# Fitting an antibody to a HicA family toxin

The surface this antibody covers is mostly a stretch of β-strands, where lysines stand among hydrophobic side chains, bordered by a helix and loops. It belongs to a bacterial addiction module toxin of the HicA family. All structures and effects on binding here come from prediction, with no laboratory test behind them.

Target: MEQDSRKIIAKLKRDGFELVKVKGSHHKFKKDGKVVIVPHPKKNLPIGTARSIAQQAGWLKKGEEE

Starting antibody Fv: VH: QVQLVQSGAEVKKPGSSVKVSCKASGGSITDDIISWVRQAPGQGLEWMGWILLIVDSTNYAQKFQGRVIITADESSNTAYMELNSLKSEDTAVYYCAKLNDDDDDDGGEDDASGLGIWGQGTMVTVSS VL: DIVLTQTPLSLPVSLGDQASISCRSSQSIDPDDDDTYLHWYLQKPGQSPKLLIYKFSNRFSGVPDRFSGSGSGTDFTLKISRVEAEDLGVYFCSQEDEYMRYTFGAGTKLELK

This is the structural model for those sequences.
Amino acid sequence: MEQDSRKIIAKLKRDGFELVKVKGSHHKFKKDGKVVIVPHPKKNLPIGTARSIAQQAGWLKKGEEE
Amino acid sequence: QVQLVQSGAEVKKPGSSVKVSCKASGGSITDDIISWVRQAPGQGLEWMGWILLIVDSTNYAQKFQGRVIITADESSNTAYMELNSLKSEDTAVYYCAKLNDDDDDDGGEDDASGLGIWGQGTMVTVSS
Amino acid sequence: DIVLTQTPLSLPVSLGDQASISCRSSQSIDPDDDDTYLHWYLQKPGQSPKLLIYKFSNRFSGVPDRFSGSGSGTDFTLKISRVEAEDLGVYFCSQEDEYMRYTFGAGTKLELK
């Protein structure tokens, strides 16, 4: 599970998400109705936050969402 | 307190390009939204685009898409706006401005906005 | 595209007067997370614009409390309770869309009678 916000954002951009809004540390990315919010910069996101980001981005396999 | 200091006035010929610099002091521009706004003599304000260096993202106004390039350099703490294929209508004062990026208090629900800190402006005159 | 219409374009005043400047948007300015991204700036002669009010009613740091903003939907107002000489200049409203892009009104010049 990737927890470095810089690497997460790079992956979001490769997947076609674009930055739409920044509120404090919260960076909002959007692609085709999917919305992902990434706290940035954070070298080591809490694992629950990183999992939630991966789920919203569609990166998790079925059965890993817990 | 962040301050933005811009490069000096320029006189350009039609068809040329200009690159205006905006150097920050008292803070890093890396995680700030930096916008460029211009004002033709006696006219209102016109937003041109923004950059956020830490995300390597730009957004340009449709009117300037294809002619404007906004960049930033972390090591010099400087943002740049380049406008190509200059015309007499591009004669204006060009400002850089920092988004009023308030202190995040708790989860980012209440935040500041608006263009809070402005450079002093750079007059660009395009004449034959 | 949202068009911001400011009225009046010129507002002659005497020092000490109350002043009221209107900004009307062509469409309702939709809240983003319950926020309305309409801002006010003052540009004094020969100076850069300065932020006065952000998100329609919040005073920016260092702005005197004689400045206040109000409004909703399409109609927004900037009020100055007692005009001082340092308040003279051109006032711009602006809106910020969901992509942090800006549009500005044409300005209202506050000037002495």

Numbering is sequential along each chain. H: and L: mark the antibody's heavy and light chains, and unprefixed residues belong to the target.

In the starting model, the heavy-chain loop CDR-H2 covers Ile9, Lys13, Leu19, His40 and Pro41, while CDR-H3 reaches Lys23. The light-chain loops CDR-L1 and CDR-L3 meet the strand from Val20 to Lys23. Each candidate is built on the incumbent, the best design so far, and its replacements are kept only if predicted binding improves.

## The acidic loops near Lys23

Hypothetically, would H:Gly107Asp + L:Asp32Ile make this antibody worse at binding the target, or better?

Result: Neither, by prediction. In CDR-L1, position 32 trades a salt bridge with Lys23 for a glancing contact with Lys21, and position 107 in CDR-H3 loses its faint touch on His26. New backbone hydrogen bonds elsewhere, to His40 and Lys21, may compensate.

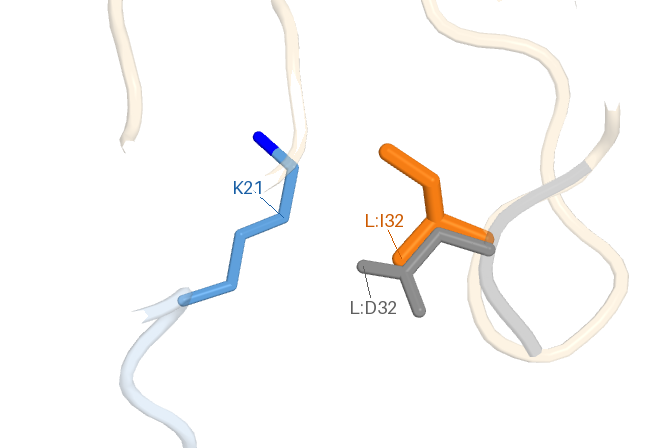
L:Asp32Ile near Lys21, with the old binder laid onto the new pose and, as in all close-ups, the old side chain gray, the new orange and the target blue. Throughout, dashed lines are the polar contacts of just the one model drawn; the description keeps to bonds found in a majority of the models.

Is predicted binding better after H:Asp103Tyr + H:Asp111Glu, or not?

Result: Better, yes, and this candidate becomes the incumbent. Within CDR-H3, H:Tyr103 rests against Gly24, where the aspartate made no lasting contact, and H:Glu111 still lies along Lys23. L:Asp34 takes over a Lys23 salt bridge from L:Asp33. A ring can lie close to a glycine backbone, which may help, but neither replacement is tested alone.

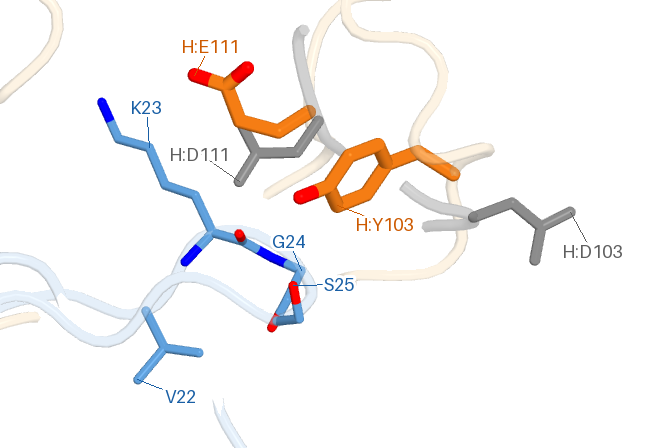
H:Asp111Glu and H:Asp103Tyr beside Val22, Lys23, Gly24 and Ser25.

## The strand face and its borders

Does H:Ile33Ser + H:Leu52Tyr compromise predicted binding relative to the incumbent?

Result: Yes, severely. H:Ile33 in CDR-H1 only grazes Val22, and H:Leu52 in CDR-H2 grazes Leu19, Val22 and His27. The candidate cannot be placed reliably on the target, and those light contacts do not explain why.

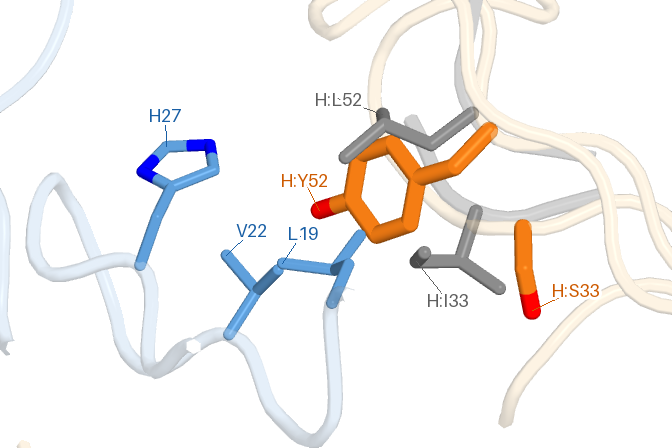
H:Leu52Tyr and H:Ile33Ser with Leu19, Val22 and His27.

Would H:Val55Ile + L:Met100Phe be expected to make binding worse, or better?

Result: Much worse. In the incumbent, H:Val55 of CDR-H2 nestles against Leu19, His27 and Phe29, while L:Met100 of CDR-L3 covers Lys21 and Val22. Both replacements add bulk at occupied sites, so crowding is plausible, though there is no trustworthy pose to confirm it.

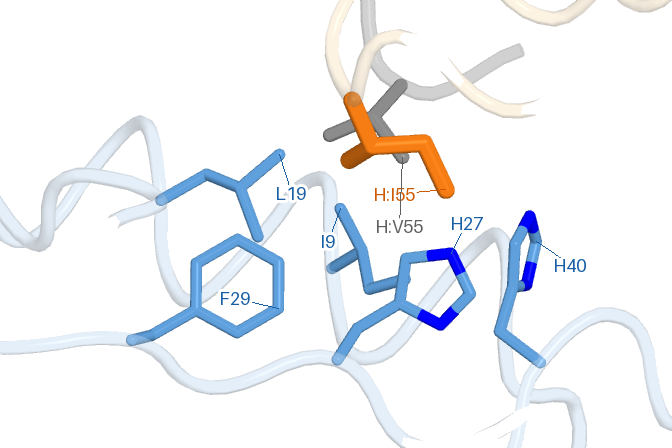
H:Val55Ile among Ile9, Leu19, His27, Phe29 and His40.

Is modelled binding better after H:Leu52Phe + L:Tyr37His, or not?

Result: No, it is worse. H:Phe52 meets Leu19 and His27 more fully than leucine does. In CDR-L1, L:His37 hydrogen-bonds to Lys21, which the tyrosine only skims. Both look like gains, so the contacts leave the decline unexplained.

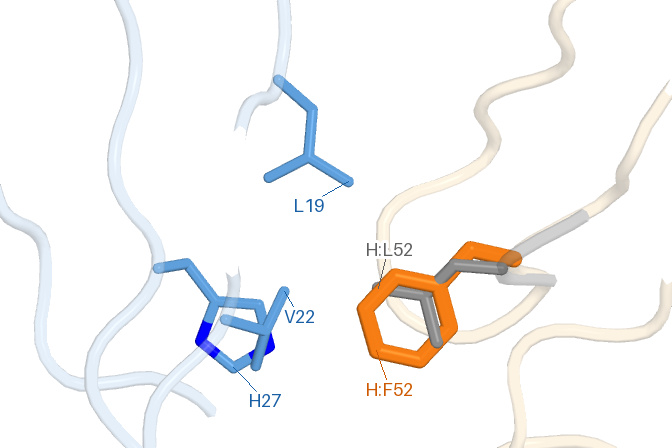
H:Leu52Phe facing Leu19, Val22 and His27.

Does L:Asp34Gly + L:Tyr99Arg compromise predicted binding?

Result: Yes, it does. Glycine in CDR-L1 gives up the aspartate's salt bridge and hydrogen bond to Lys23. In CDR-L3, arginine stays against Val20 and swaps the tyrosine's packing with Glu18 for a salt bridge, while L:Glu98 loses its bridge to Lys30. The new charge pair apparently cannot cover the losses.

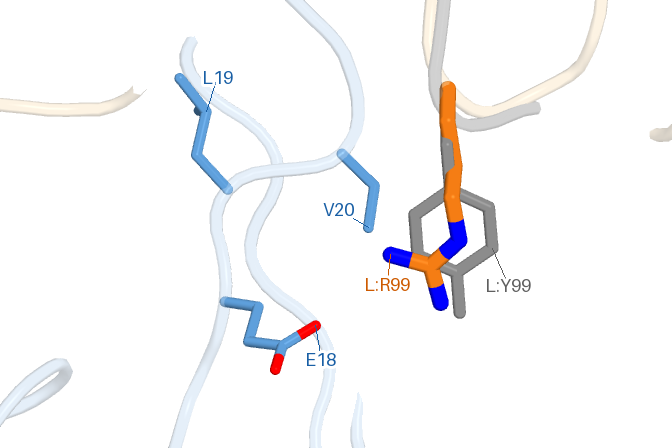
L:Tyr99Arg beside Glu18, Leu19 and Val20.

Hypothetically, would H:Ile54Leu + L:Asp97Ser make binding worse, or better?

Result: Better in the prediction, and both replacements enter the incumbent. H:Leu54 in CDR-H2 keeps contact with His40 but leaves Pro41, and L:Ser97 in CDR-L3 drops a hydrogen bond to Lys21. The gain may lie next door, where L:Tyr99 forms a backbone-to-backbone hydrogen bond with Val20 and L:Met100 settles against the same valine.

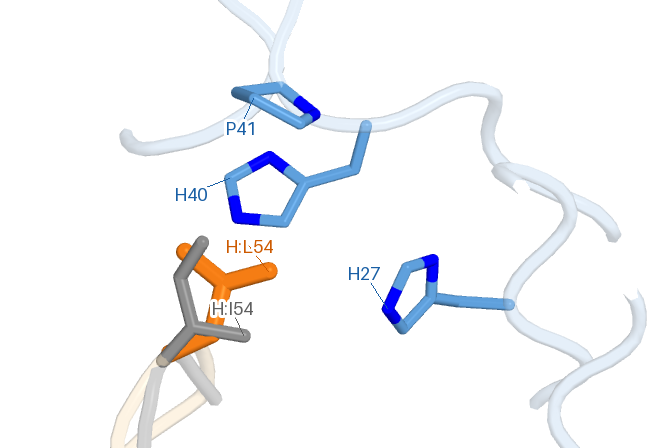
H:Ile54Leu near His27, His40 and Pro41.

## The helix and the strand edge

Is predicted binding better after H:Asp56Ser + L:Tyr99Arg, or not?

Result: No, it is far worse, with no dependable pose. H:Asp56 in CDR-H2 has a backbone hydrogen bond with the helix residue Lys13, and L:Tyr99 holds Glu18 and Val20. Disturbing both sites may be too much, particularly as each replacement makes the antibody less negative against a lysine-rich surface.

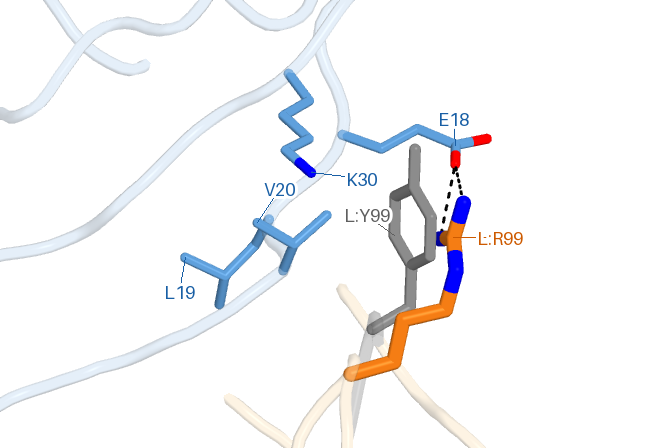
L:Tyr99Arg with Glu18, Leu19, Val20 and Lys30.

Does H:Trp50Tyr + H:Asp105Phe compromise modelled binding?

Result: Yes, heavily, and the complex becomes uncertain. H:Trp50 in CDR-H2 leans on Leu19, and H:Asp105 in CDR-H3 hydrogen-bonds to Ser25. Tyrosine offers a smaller ring and phenylalanine has no polar group for such bonds, so either could be responsible.

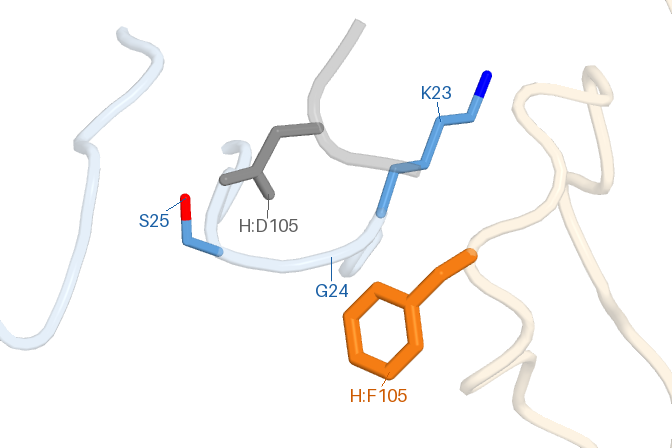
H:Asp105Phe near Lys23, Gly24 and Ser25, with the variant laid onto the earlier design's pose.

Would H:Asp56Asn + L:Asp33Ile be expected to make binding worse, or better?

Result: Worse. Asparagine preserves the hydrogen bond with Lys13, but isoleucine in CDR-L1 forfeits a salt bridge to Lys23 and finds no other partner. Although L:Asp35 picks up Lys21 and Lys28, removing negative charge near lysines probably costs more.

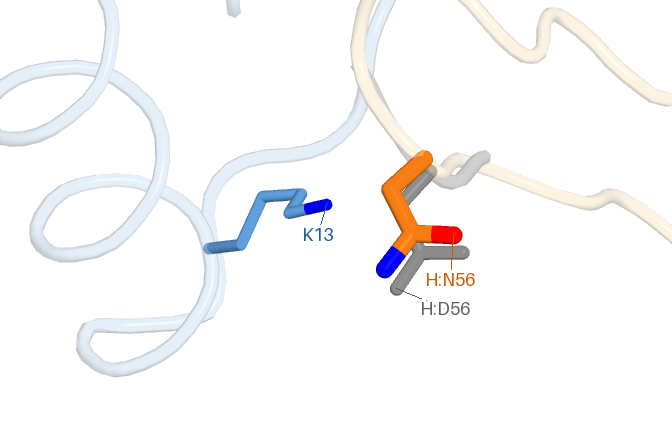
H:Asp56Asn beside Lys13.

Is predicted binding better after L:Glu98Gln + L:Tyr99Glu, or not?

Result: No, it is much worse, and no convincing pose emerges. In the incumbent, both CDR-L3 residues touch Val20, and L:Glu98 pairs with Lys30. Glutamine cannot form that salt bridge, while glutamate at 99 would remove a ring and might repel Glu18.

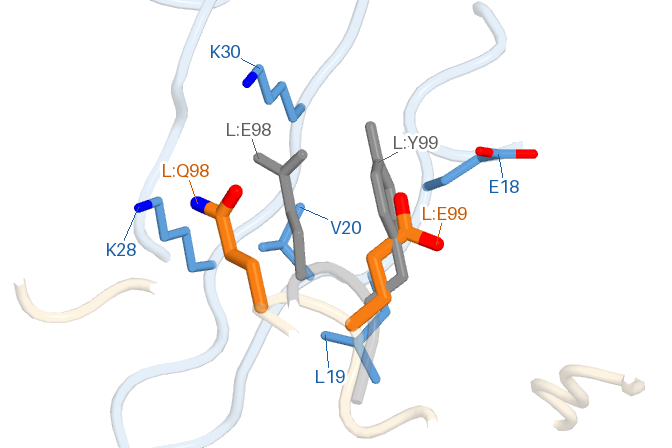
L:Tyr99Glu and L:Glu98Gln near Glu18, Val20 and Lys30, with the variant laid onto the earlier design's pose.

## Around Leu19, Val20 and His27

Does H:Leu52Tyr + H:Gly107Asp compromise predicted binding relative to the incumbent?

Result: No, it is an improvement, and both replacements are carried forward. Where leucine only brushes Leu19, Val22 and His27, tyrosine fits against them and hydrogen-bonds to His27, which phenylalanine's side chain cannot do. H:Leu54 gains a backbone hydrogen bond with His40, though H:Trp50 leaves Leu19.

Position 107 has no lasting contact before or after, so tyrosine is the likelier contributor, without proof. Its earlier poor showing may reflect its partner, H:Ile33Ser, or the different incumbent.

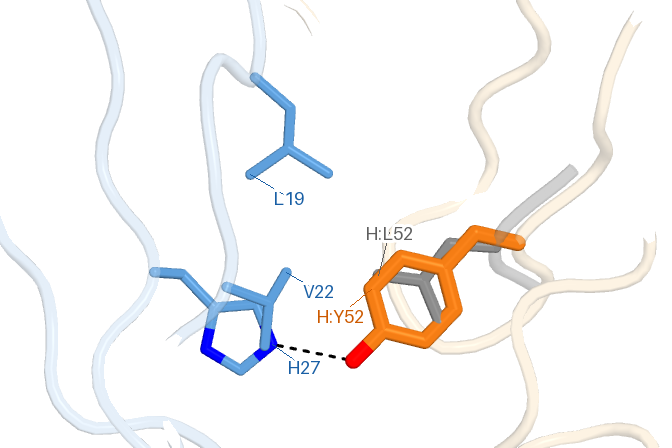
H:Leu52Tyr with Leu19, Val22 and His27.

Hypothetically, would H:Val55Ile + L:Tyr99Arg make binding worse, or better?

Result: Far worse, by prediction. Isoleucine keeps Lys13 and Leu19 but exchanges Phe29 for Ile9, and H:Leu54 loses its hydrogen bond with His40. Arginine retains the tyrosine's contacts and adds a salt bridge to Glu18. These modest shifts hardly account for so large a drop.

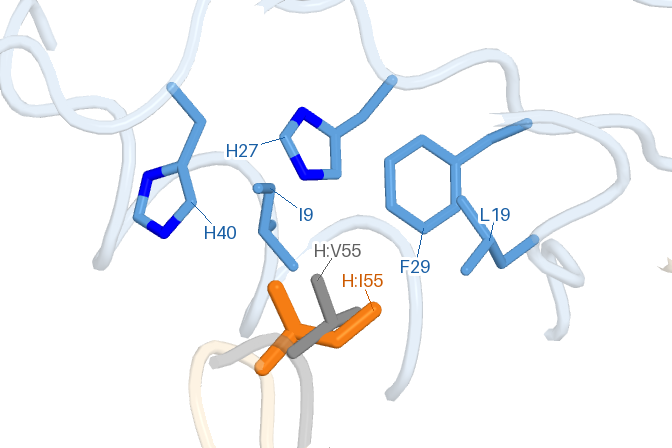
H:Val55Ile amid Ile9, Leu19, His27, Phe29 and His40.

Is modelled binding better after H:Thr30Lys + H:Val55Ile, or not?

Result: Not better, but about unchanged. Position 30 in CDR-H1 makes no lasting contact as either residue. H:Ile55 reaches Ile9 while keeping Lys13, Leu19 and Phe29; the His40 hydrogen bond goes, and H:Trp50 returns to Leu19. Isoleucine thus seems tolerable, which shifts suspicion toward its earlier partners, L:Met100Phe and L:Tyr99Arg.

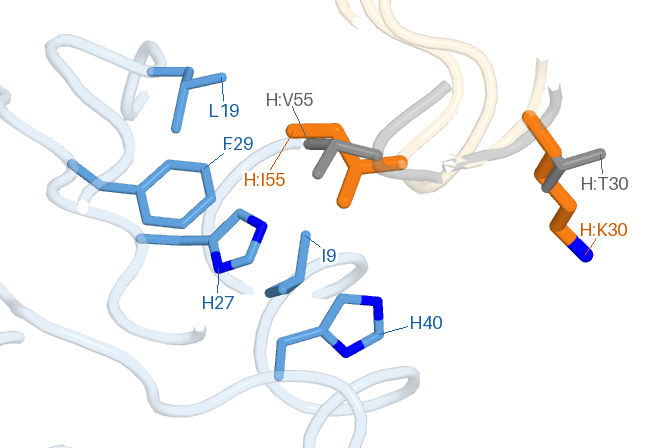
H:Val55Ile and H:Thr30Lys, shown with Ile9, Leu19, His27, Phe29 and His40.

Does H:Asp110Ala + L:Tyr99Arg compromise predicted binding?

Result: Yes, greatly. With alanine, CDR-H3 loses a backbone-to-backbone hydrogen bond with Gly24, and H:Glu111 comes away from Lys23. L:Arg99 again bridges to Glu18 and holds Val20. Every candidate carrying this arginine has fared worse, suggesting that the site prefers tyrosine's flat, uncharged ring, although arginine is never tested alone.

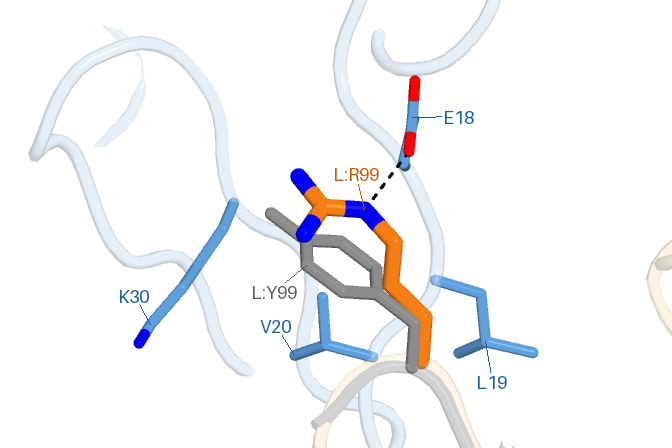
L:Tyr99Arg alongside Glu18, Leu19, Val20 and Lys30.

Would H:Leu54Phe + H:Asp56Phe be expected to make binding worse, or better?

Result: Much worse. H:Phe54 touches His40 and Pro41 but lacks the hydrogen bond with His40, and H:Phe56 merely skims Ala10 and Lys13. Between them, H:Val55 loses Leu19 and, like position 56, its bond with Lys13. The rings probably pull CDR-H2 out of its hydrogen-bonding position.

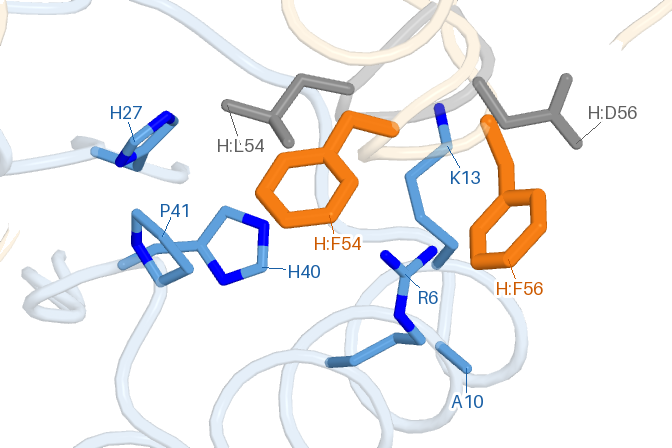
H:Leu54Phe and H:Asp56Phe near Ala10, Lys13, His40 and Pro41.

Is predicted binding better after H:Tyr52Glu + L:Asp32His, or not?

Result: No, it is far worse, and the antibody's placement is unreliable. L:Asp32 only grazes Lys30, whereas H:Tyr52 engages Leu19, Val22 and His27. Putting a charge in place of that ring, against a largely hydrophobic patch, is the likelier cause.

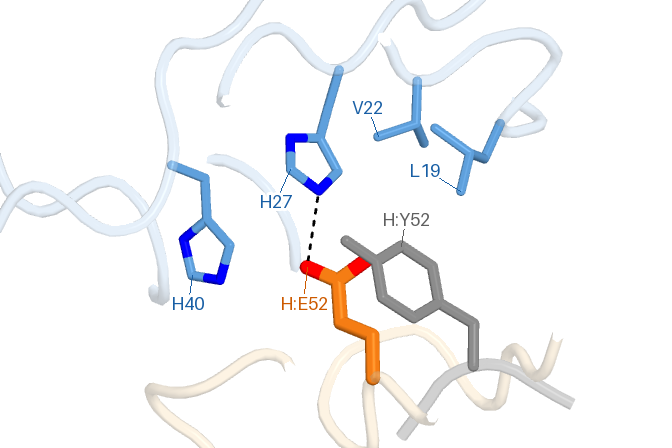
H:Tyr52Glu with Leu19, Val22, His27 and His40.

Does H:Val55Gly + L:Asp32Lys compromise modelled binding?

Result: Yes, sharply, and the pose shifts. Glycine abandons Leu19, Phe29 and the Lys13 hydrogen bond, leaving only faint contact with Ile9 and Lys13. L:Lys32 loses the aspartate's slight contact with Lys30. An emptied hydrophobic site and added positive charge could both contribute.

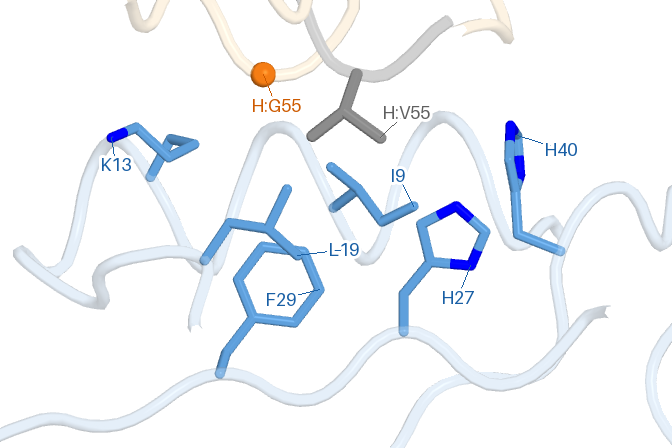
H:Val55Gly among Ile9, Lys13, Leu19, His27, Phe29 and His40.

## The whole interface

The best design combines H:Asp103Tyr + H:Asp111Glu, H:Ile54Leu + L:Asp97Ser and H:Leu52Tyr + H:Gly107Asp. It is predicted to bind far better than the start, with a confidently modelled interface.

Its sequence: VH: QVQLVQSGAEVKKPGSSVKVSCKASGGSITDDIISWVRQAPGQGLEWMGWIYLLVDSTNYAQKFQGRVIITADESSNTAYMELNSLKSEDTAVYYCAKLNDDYDDDDGEDEASGLGIWGQGTMVTVSS VL: DIVLTQTPLSLPVSLGDQASISCRSSQSIDPDDDDTYLHWYLQKPGQSPKLLIYKFSNRFSGVPDRFSGSGSGTDFTLKISRVEAEDLGVYFCSQESEYMRYTFGAGTKLELK

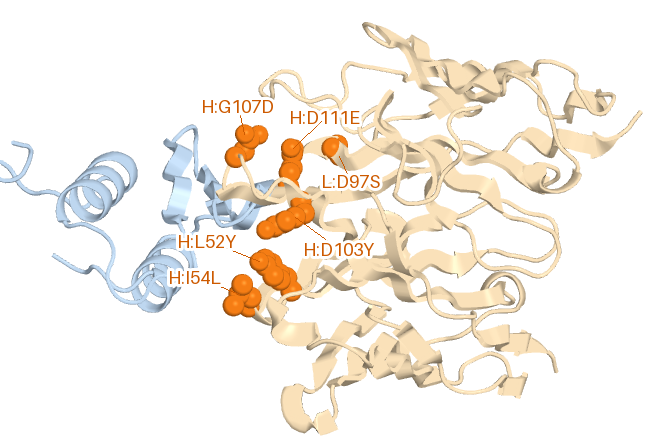
The final complex, with the target pale blue, the binder pale orange and side chains that differ from the start as orange spheres.

Because replacements come in pairs, preferences at single positions remain inferences. On the strand face, the predictions favor hydrophobic cover: tyrosine at H:52, whose hydroxyl can also bond with His27, valine or isoleucine at H:55 against Leu19 and Phe29, and methionine at L:100 along Leu19 to Val22. At the borders, they favor keeping the backbone hydrogen bonds of H:Leu54 with His40, H:Val55 and H:Asp56 with Lys13, H:Asp110 with Gly24, and L:Tyr99 with Val20.

For the target's lysines, they favor acidic partners: L:Asp33 and H:Glu111 at Lys23, L:Glu96 at Lys21, and L:Glu98 at Lys30. They argue against stripping those loops of the acids that meet the target, putting a charge at H:52 or L:99, shrinking H:55 to glycine, or installing phenylalanines at H:54 and H:56 together.